Tuning a nanobody against a Kordia intein

The target is an intein from Kordia, possibly a single domain of it: MKKIYLILIFAFSILFSNAQQKKEIVFLFEDGKDALIENTNEYIYAINREHHFRYRKKDDKKTIVNYASIKNNIFTYETFLKLNKGKKFPDFFSEYTFLIYQKKNESSGFLIEVEKIWLVEEKIID

The starting nanobody, numbered sequentially along the chain, is: EVQLVESGGGLVQAGGSLRLSCVASGITLKDQLLAWYRQPPGNERDWVATIYGNIGSYADSVKGRFTVSRDNAKNTLYLQMNSLEPEDTATYYCWDDENKIWGQGTLVTVSS

Folding the sequences together gives this model.
Amino acid sequence: MKKIYLILIFAFSILFSNAQQKKEIVFLFEDGKDALIENTNEYIYAINREHHFRYRKKDDKKTIVNYASIKNNIFTYETFLKLNKGKKFPDFFSEYTFLIYQKKNESSGFLIEVEKIWLVEEKIID
Amino acid sequence: EVQLVESGGGLVQAGGSLRLSCVASGITLKDQLLAWYRQPPGNERDWVATIYGNIGSYADSVKGRFTVSRDNAKNTLYLQMNSLEPEDTATYYCWDDENKIWGQGTLVTVSS
Repeated sequence: MKKIYLILIFAFSILFSNAQQKKEIVFLFEDGKDALIENTNEYIYAINREHHFRYRKKDDKKTIVNYASIKNNIFTYETFLKLNKGKKFPDFFSEYTFLIYQKKNESSGFLIEVEKIWLVEEKIID
Repeated sequence: EVQLVESGGGLVQAGGSLRLSCVASGITLKDQLLAWYRQPPGNERDWVATIYGNIGSYADSVKGRFTVSRDNAKNTLYLQMNSLEPEDTATYYCWDDENKIWGQGTLVTVSS
């Protein structure tokens, strides 16, 4: 088994067995529907072109994973909101770790840990 | 016809545990957003927990004590309730967000 799969299995086990860490929410990045802005030190992912998440390049929290291993844990932003509808917006965001899956070929892609950010003006990003 | 039927309620002493079940018929459970609510005597229906896929979300009053889960092979939603308190006394209902249906409810009474 490749080293990549060993790392994936460990991270994936944390997602399913974690009573001691924040639950992980995976968003699928889809070209066109979502947007990506690259700055010098970071990427800004805009889910549905409205909901912004930051990856700081220095954090090095990006792994290669097989799509099949994460496909049953992918949320839309809307379903994530519904999961938490009984909670106080936006406080419940702090209960979760957010990840973005960015496809690279038919069976695999990058799984990228990101941080929710709140922009004052939504028009700044496409 | 889509139906949800709760069971597992009853009388339990404070500090005890119960497991509630919600069995679906007329549909096959997959990845639907499913939830538990409760209605204390003389009060409004309050949200308890929601599950989507394998990820659960909980009201602050039950977090750490209650666990929502699903067994799609049995077409069943579960609520494991531990460290029960008198304030948990209520009729518990399951909810299917896709079909917009409630179960009939199951009564849980927690004695002090």

All structures and effects described here come from computation, and none has been measured in an experiment.

In the binder's CDR2, Y52 rests against the target's F75 and T79. Is binding preserved, improved, or reduced following Y52->R? It is predicted to be greatly reduced, so the starting design stays. The variant has no reliable placement on the target, but a likely reason is that a charged side chain suits the nonpolar surface around F75 poorly.

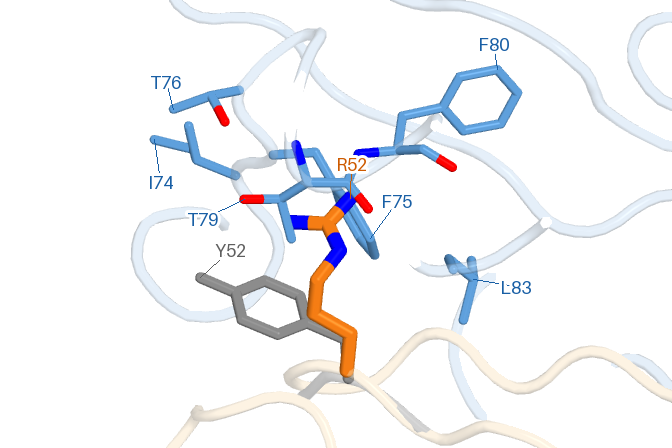
Y52->R is overlaid on the earlier pose near target F75, T79 and L83, with the old side chain gray, the new one orange and target residues blue. Dashes in these pictures mark polar contacts in a single prediction; the discussion ignores those that don't recur across predictions.

Also in CDR2, I55 touches the target's K23, I25 and F75. Could I55->T cost the binder some of its grip? No, the predicted grip stays about as before, and the substitution is not kept. Threonine still meets target K23 and F75, and trades I25 for L83. Like isoleucine it branches at the beta carbon, which may let it sit similarly.

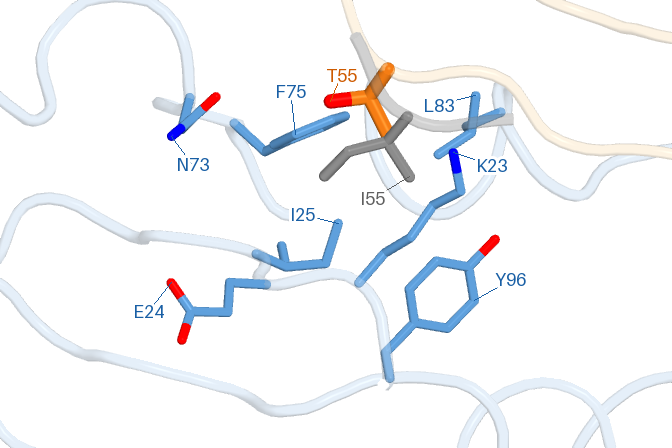
I55->T is shown with target K23, I25, F75 and L83.

The binder's T50 and S57, both in CDR2, lie against target L83, and S57 hydrogen bonds to that residue's backbone and to target N84. Would you expect T50->L/S57->W to loosen the hold? Yes, the modelled hold loosens sharply, and both are dropped. No dependable complex emerges. Larger side chains may crowd L83, and the serine hydroxyl is gone, but the blame cannot be divided between the two.

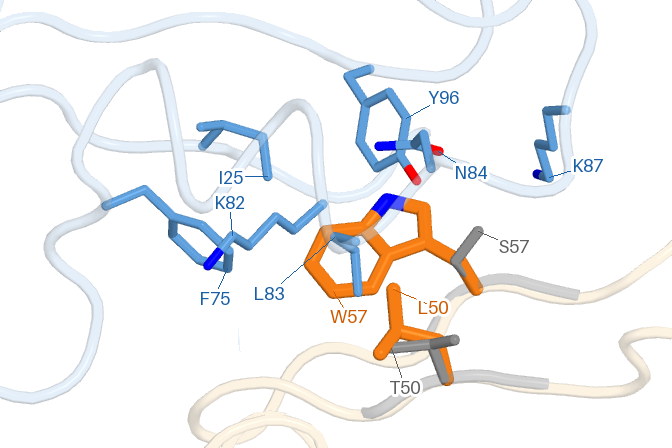
T50->L/S57->W is overlaid on the earlier pose near target F75, L83 and N84.

In CDR3, D97 forms a salt bridge with the target's K82. Does D97->T preserve, improve, or reduce binding? Predicted binding falls steeply, so aspartate stays. The new contacts are uncertain, but neutral threonine cannot pair its charge with a lysine as aspartate does, which probably contributes.

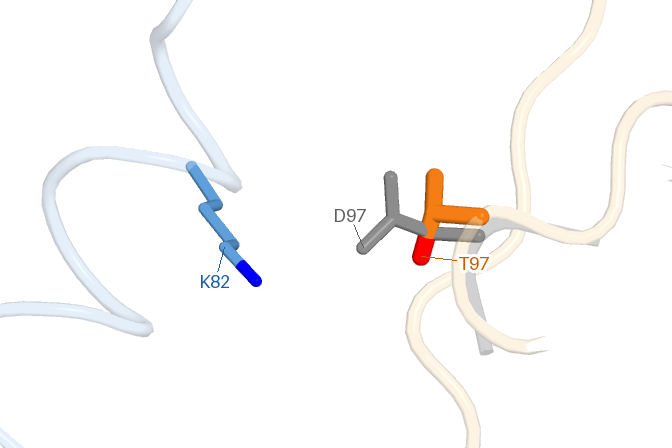
D97->T is overlaid on the earlier pose beside target K82.

Binder I55 still sits against target K23, I25 and F75. Could I55->L weaken the grip? Yes, the computed grip loosens, and isoleucine remains. The variant cannot be placed with confidence. Since threonine is tolerated and the equally sized leucine is not, branching close to the backbone may matter more here than hydrophobicity alone.

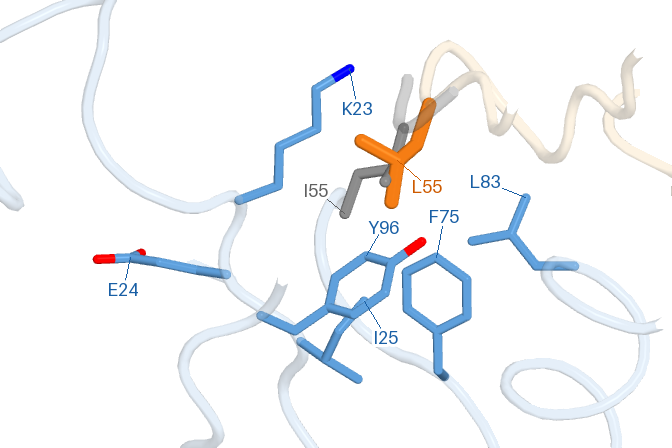
I55->L is shown among target K23, I25, F75 and L83.

In CDR2, N54 has no consistent partner, while Y58 hydrogen bonds through its backbone to target K87. Would you expect N54->S/Y58->D to loosen the hold? No, it is predicted to tighten it, and this becomes the best design so far. S54 gains a hydrogen bond to target N73, and D58 keeps the backbone bond. Either the new bond or a negative charge near K87 could help, and this step does not separate them.

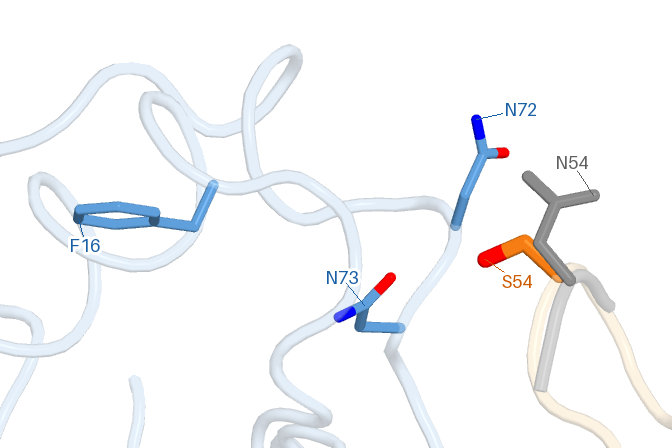
The N54->S substitution is shown with target F16, N72 and N73.

The ring of binder Y52 lies on target F75 and T79. Is binding preserved, improved, or reduced following Y52->A? It is roughly preserved in the prediction, and tyrosine is retained. Alanine touches F75 but loses T79, while binder I55 picks up target L83. The ring appears dispensable when a small nonpolar group takes its place.

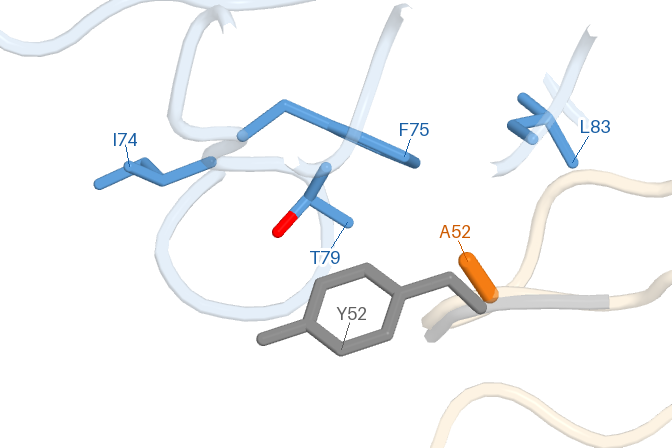
Y52->A is shown with target I74, F75, T79 and L83.

Could Y52->D, replacing that same tyrosine against target F75 and T79, cost the binder some grip? Yes, the predicted grip loosens severely, and the substitution is discarded. There is no trustworthy structure to inspect. Alanine shows that losing the ring is affordable, so the likelier cost is taking a charge out of water and setting it against a nonpolar patch.

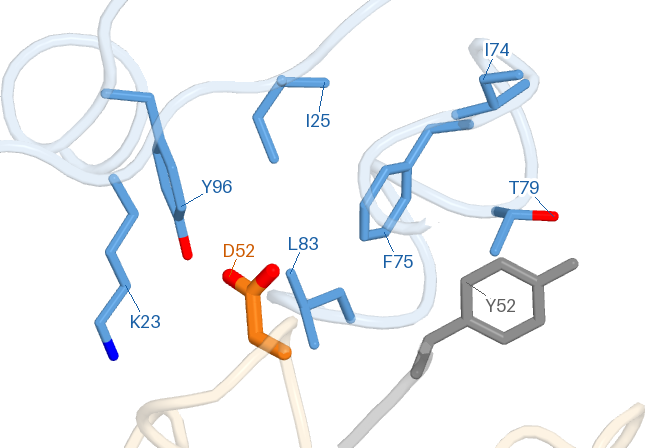
Y52->D is overlaid on the earlier pose near target F75, T79 and L83.

Two binder residues meet target K82: L33 in CDR1 leans on it, and D97 pairs with its charge. Would you expect L33->W/D97->Y to loosen the hold? Yes, the computed hold is far weaker, and neither is kept. The binder finds no convincing position. Crowding by two aromatic rings, loss of the salt bridge, or both could be responsible.

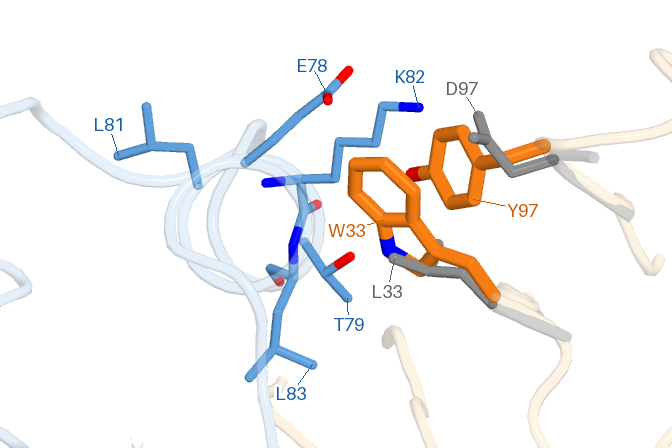
L33->W/D97->Y is overlaid on the earlier pose near target E78, T79 and K82.

What does D97->Y alone do to binding, given the aspartate's salt bridge to target K82? Predicted binding is reduced, so D97 stays. Tyrosine makes no lasting contact with the target, which, together with the threonine result, suggests that the charge matters. The loss is smaller than with the pair, so L33->W seems to add harm of its own in that combination.

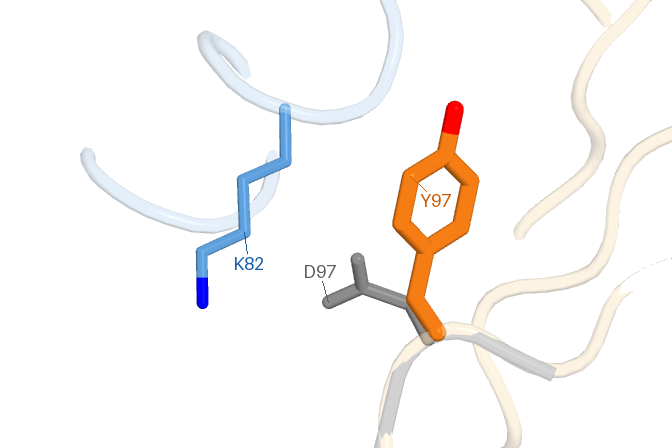
D97->Y is shown beside target K82.

G56 in CDR2 hydrogen bonds through its backbone to target K23. Could G56->F cost the binder some of its grip? No, the modelled grip tightens, and F56 joins the best design so far. The bond to K23 persists, and binder S54 gains a backbone-to-backbone hydrogen bond with target N72. The ring itself shows no steady packing on the target, so replacing flexible glycine may help by settling the loop.

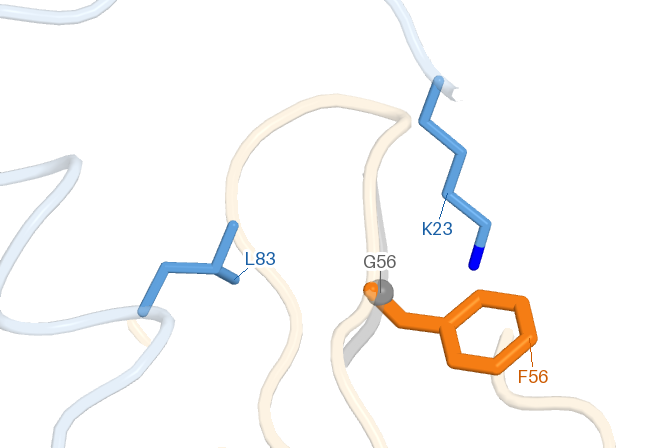
G56->F is shown with target K23 and L83.

Binder S54 now bonds to the backbone of target N72 and to target N73. Would you expect S54->T to loosen the hold? No, the predicted hold is essentially unchanged, and serine stays. Threonine, which also carries a hydroxyl, keeps the bond to N73. The backbone bond to N72 disappears, apparently at little cost.

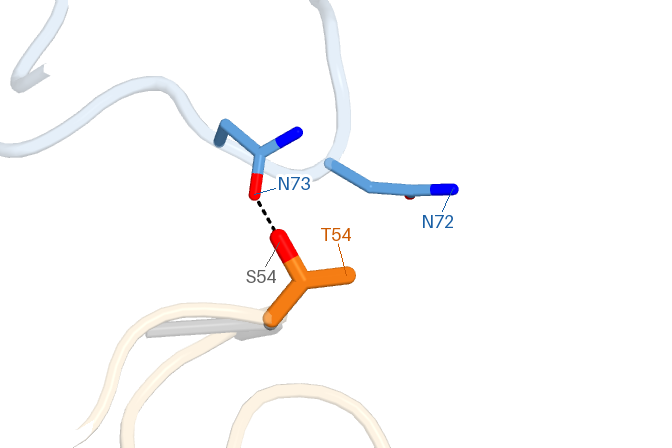
S54->T is shown with target N72 and N73.

Q32 in CDR1 makes no regular contact with the target. Is binding preserved, improved, or reduced following Q32->S? It is predicted to be preserved, and the substitution is left behind. Serine finds no partner either, which probably explains the indifference. In this variant, binder K100 sits close to the similarly charged target K82.

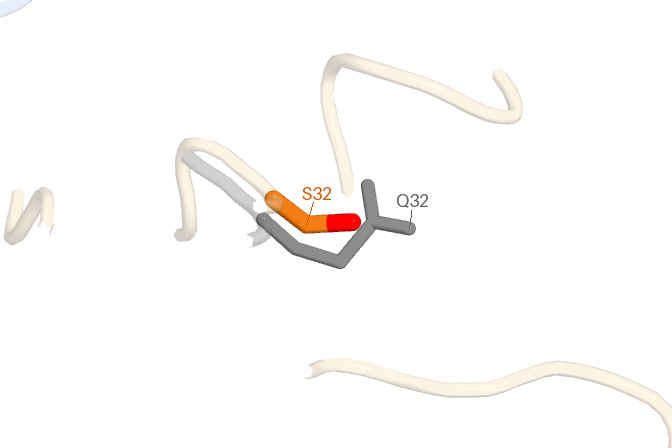
Q32->S is shown with no target residue near enough to draw.

Could Y52->Q, at the binder's contact with target F75 and T79, weaken the grip? Yes, the computed grip loosens greatly, so tyrosine stays. Glutamine touches both residues and adds hydrogen bonds to target T79 and the backbone of target I74, while binder D58 loses its bond to target K87. The new bonds may not repay the cost of burying a polar amide, in keeping with the arginine and aspartate results.

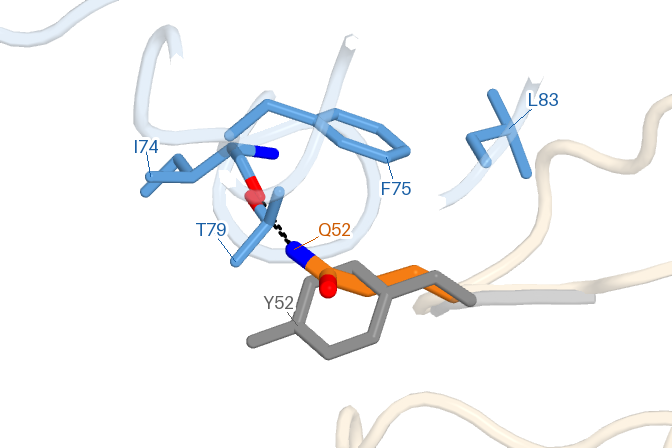
Y52->Q is shown with target I74, F75, T79 and L83.

Would you expect S54->I to loosen the hold, given the binder serine's hydrogen bonds to target N72 and N73? No, the modelled hold is about the same, and S54 is retained. Isoleucine gives up both bonds and rests against N72 instead. Packing may make up for them, or they may contribute little in the first place.

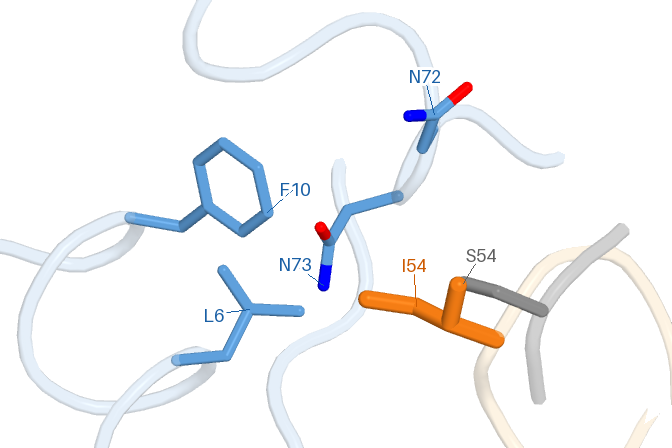
S54->I is shown with target L6, F10, N72 and N73.

K100 in CDR3 has no stable contact with the target. Does K100->D preserve, improve, or reduce binding? Predicted binding improves, and this becomes the best design so far. Aspartate has no direct partner either, but two contacts of the starting design return: binder I55 touches target I25, and binder S57 bonds to the backbone of target L83. The contacts do not reveal why, though a negative charge in the general vicinity of target K82 may be more welcome than a positive one.

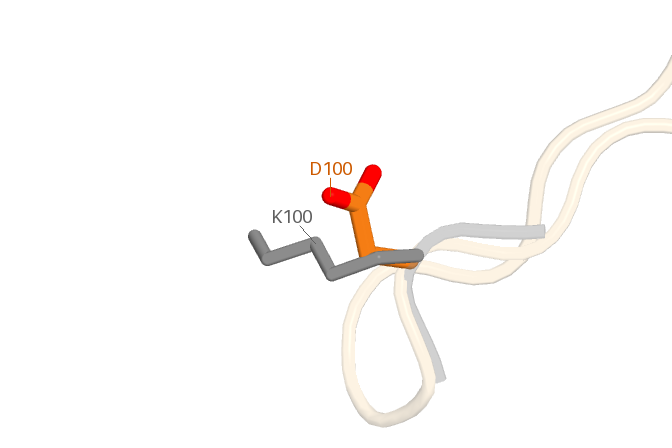
K100->D is shown with no target residue within drawing range.

The backbone of binder D58 bonds to target K87, while E98 in CDR3 has no consistent partner. Could D58->Y/E98->D cost the binder some grip? Yes, the predicted grip loosens drastically, and both are rejected. No reliable arrangement of the complex is found. Removing the negative charge near K87 is a plausible cause, but shortening binder E98 may also contribute.

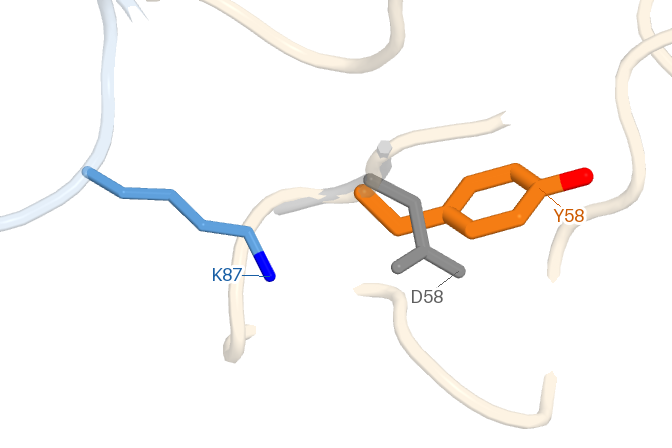
The D58->Y substitution is shown beside target K87.

N99 in CDR3 does not steadily touch the target. Would you expect N99->R to loosen the hold? No, the computed hold is much as before, and asparagine stays. Arginine makes no lasting contact either and may face the solvent, which suggests that the placement of a charge matters more than the loop's total.

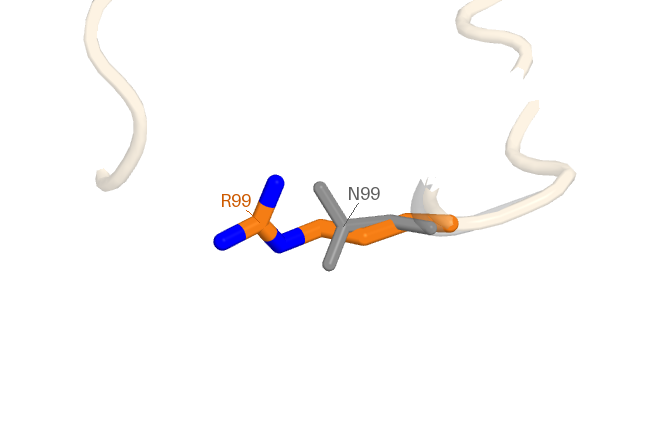
N99->R is shown with no target residue close enough to include.

The best design overall carries N54->S/G56->F/Y58->D/K100->D. It is predicted to bind far better than the starting nanobody, and its interface is modelled with confidence.

Its sequence is: EVQLVESGGGLVQAGGSLRLSCVASGITLKDQLLAWYRQPPGNERDWVATIYGSIFSDADSVKGRFTVSRDNAKNTLYLQMNSLEPEDTATYYCWDDENDIWGQGTLVTVSS

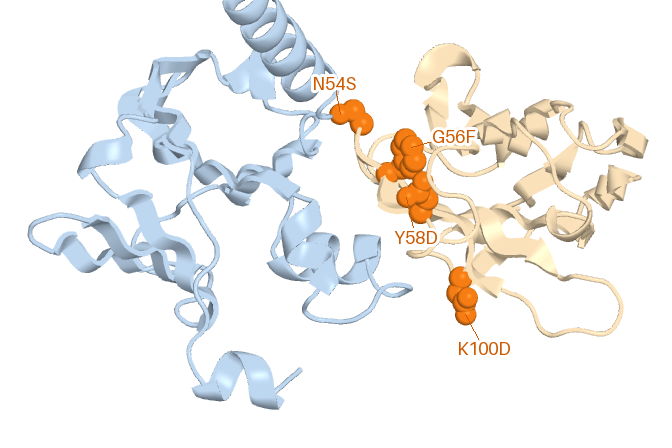
The final complex has the target in pale blue and the binder in pale orange, with side chains that differ from the start as orange spheres.

Against this target, the predictions favor an interface carried mainly by CDR2, with binder T50, Y52, I55 and S57 covering the patch around target I25, F75, T79 and L83. Position 52 accepts tyrosine or alanine, and position 55 does best with a beta-branched residue. Phenylalanine is preferred to glycine at 56, perhaps for loop shape, while serine, threonine and isoleucine serve about equally at 54. Outside that loop, binder L33 rests on target K82, and framework W47, which is never varied, rests on target G86 and K87.

The predictions also favor acidic residues toward the target's lysines: aspartate at binder 97 for the salt bridge to K82, aspartate over lysine at 100, and possibly aspartate at 58 near K87, although that one is never changed alone. They argue against charged or strongly polar side chains at 52, leucine at 55, giving up the charge at 97, and enlarging 50 and 57, or 33 and 97, together.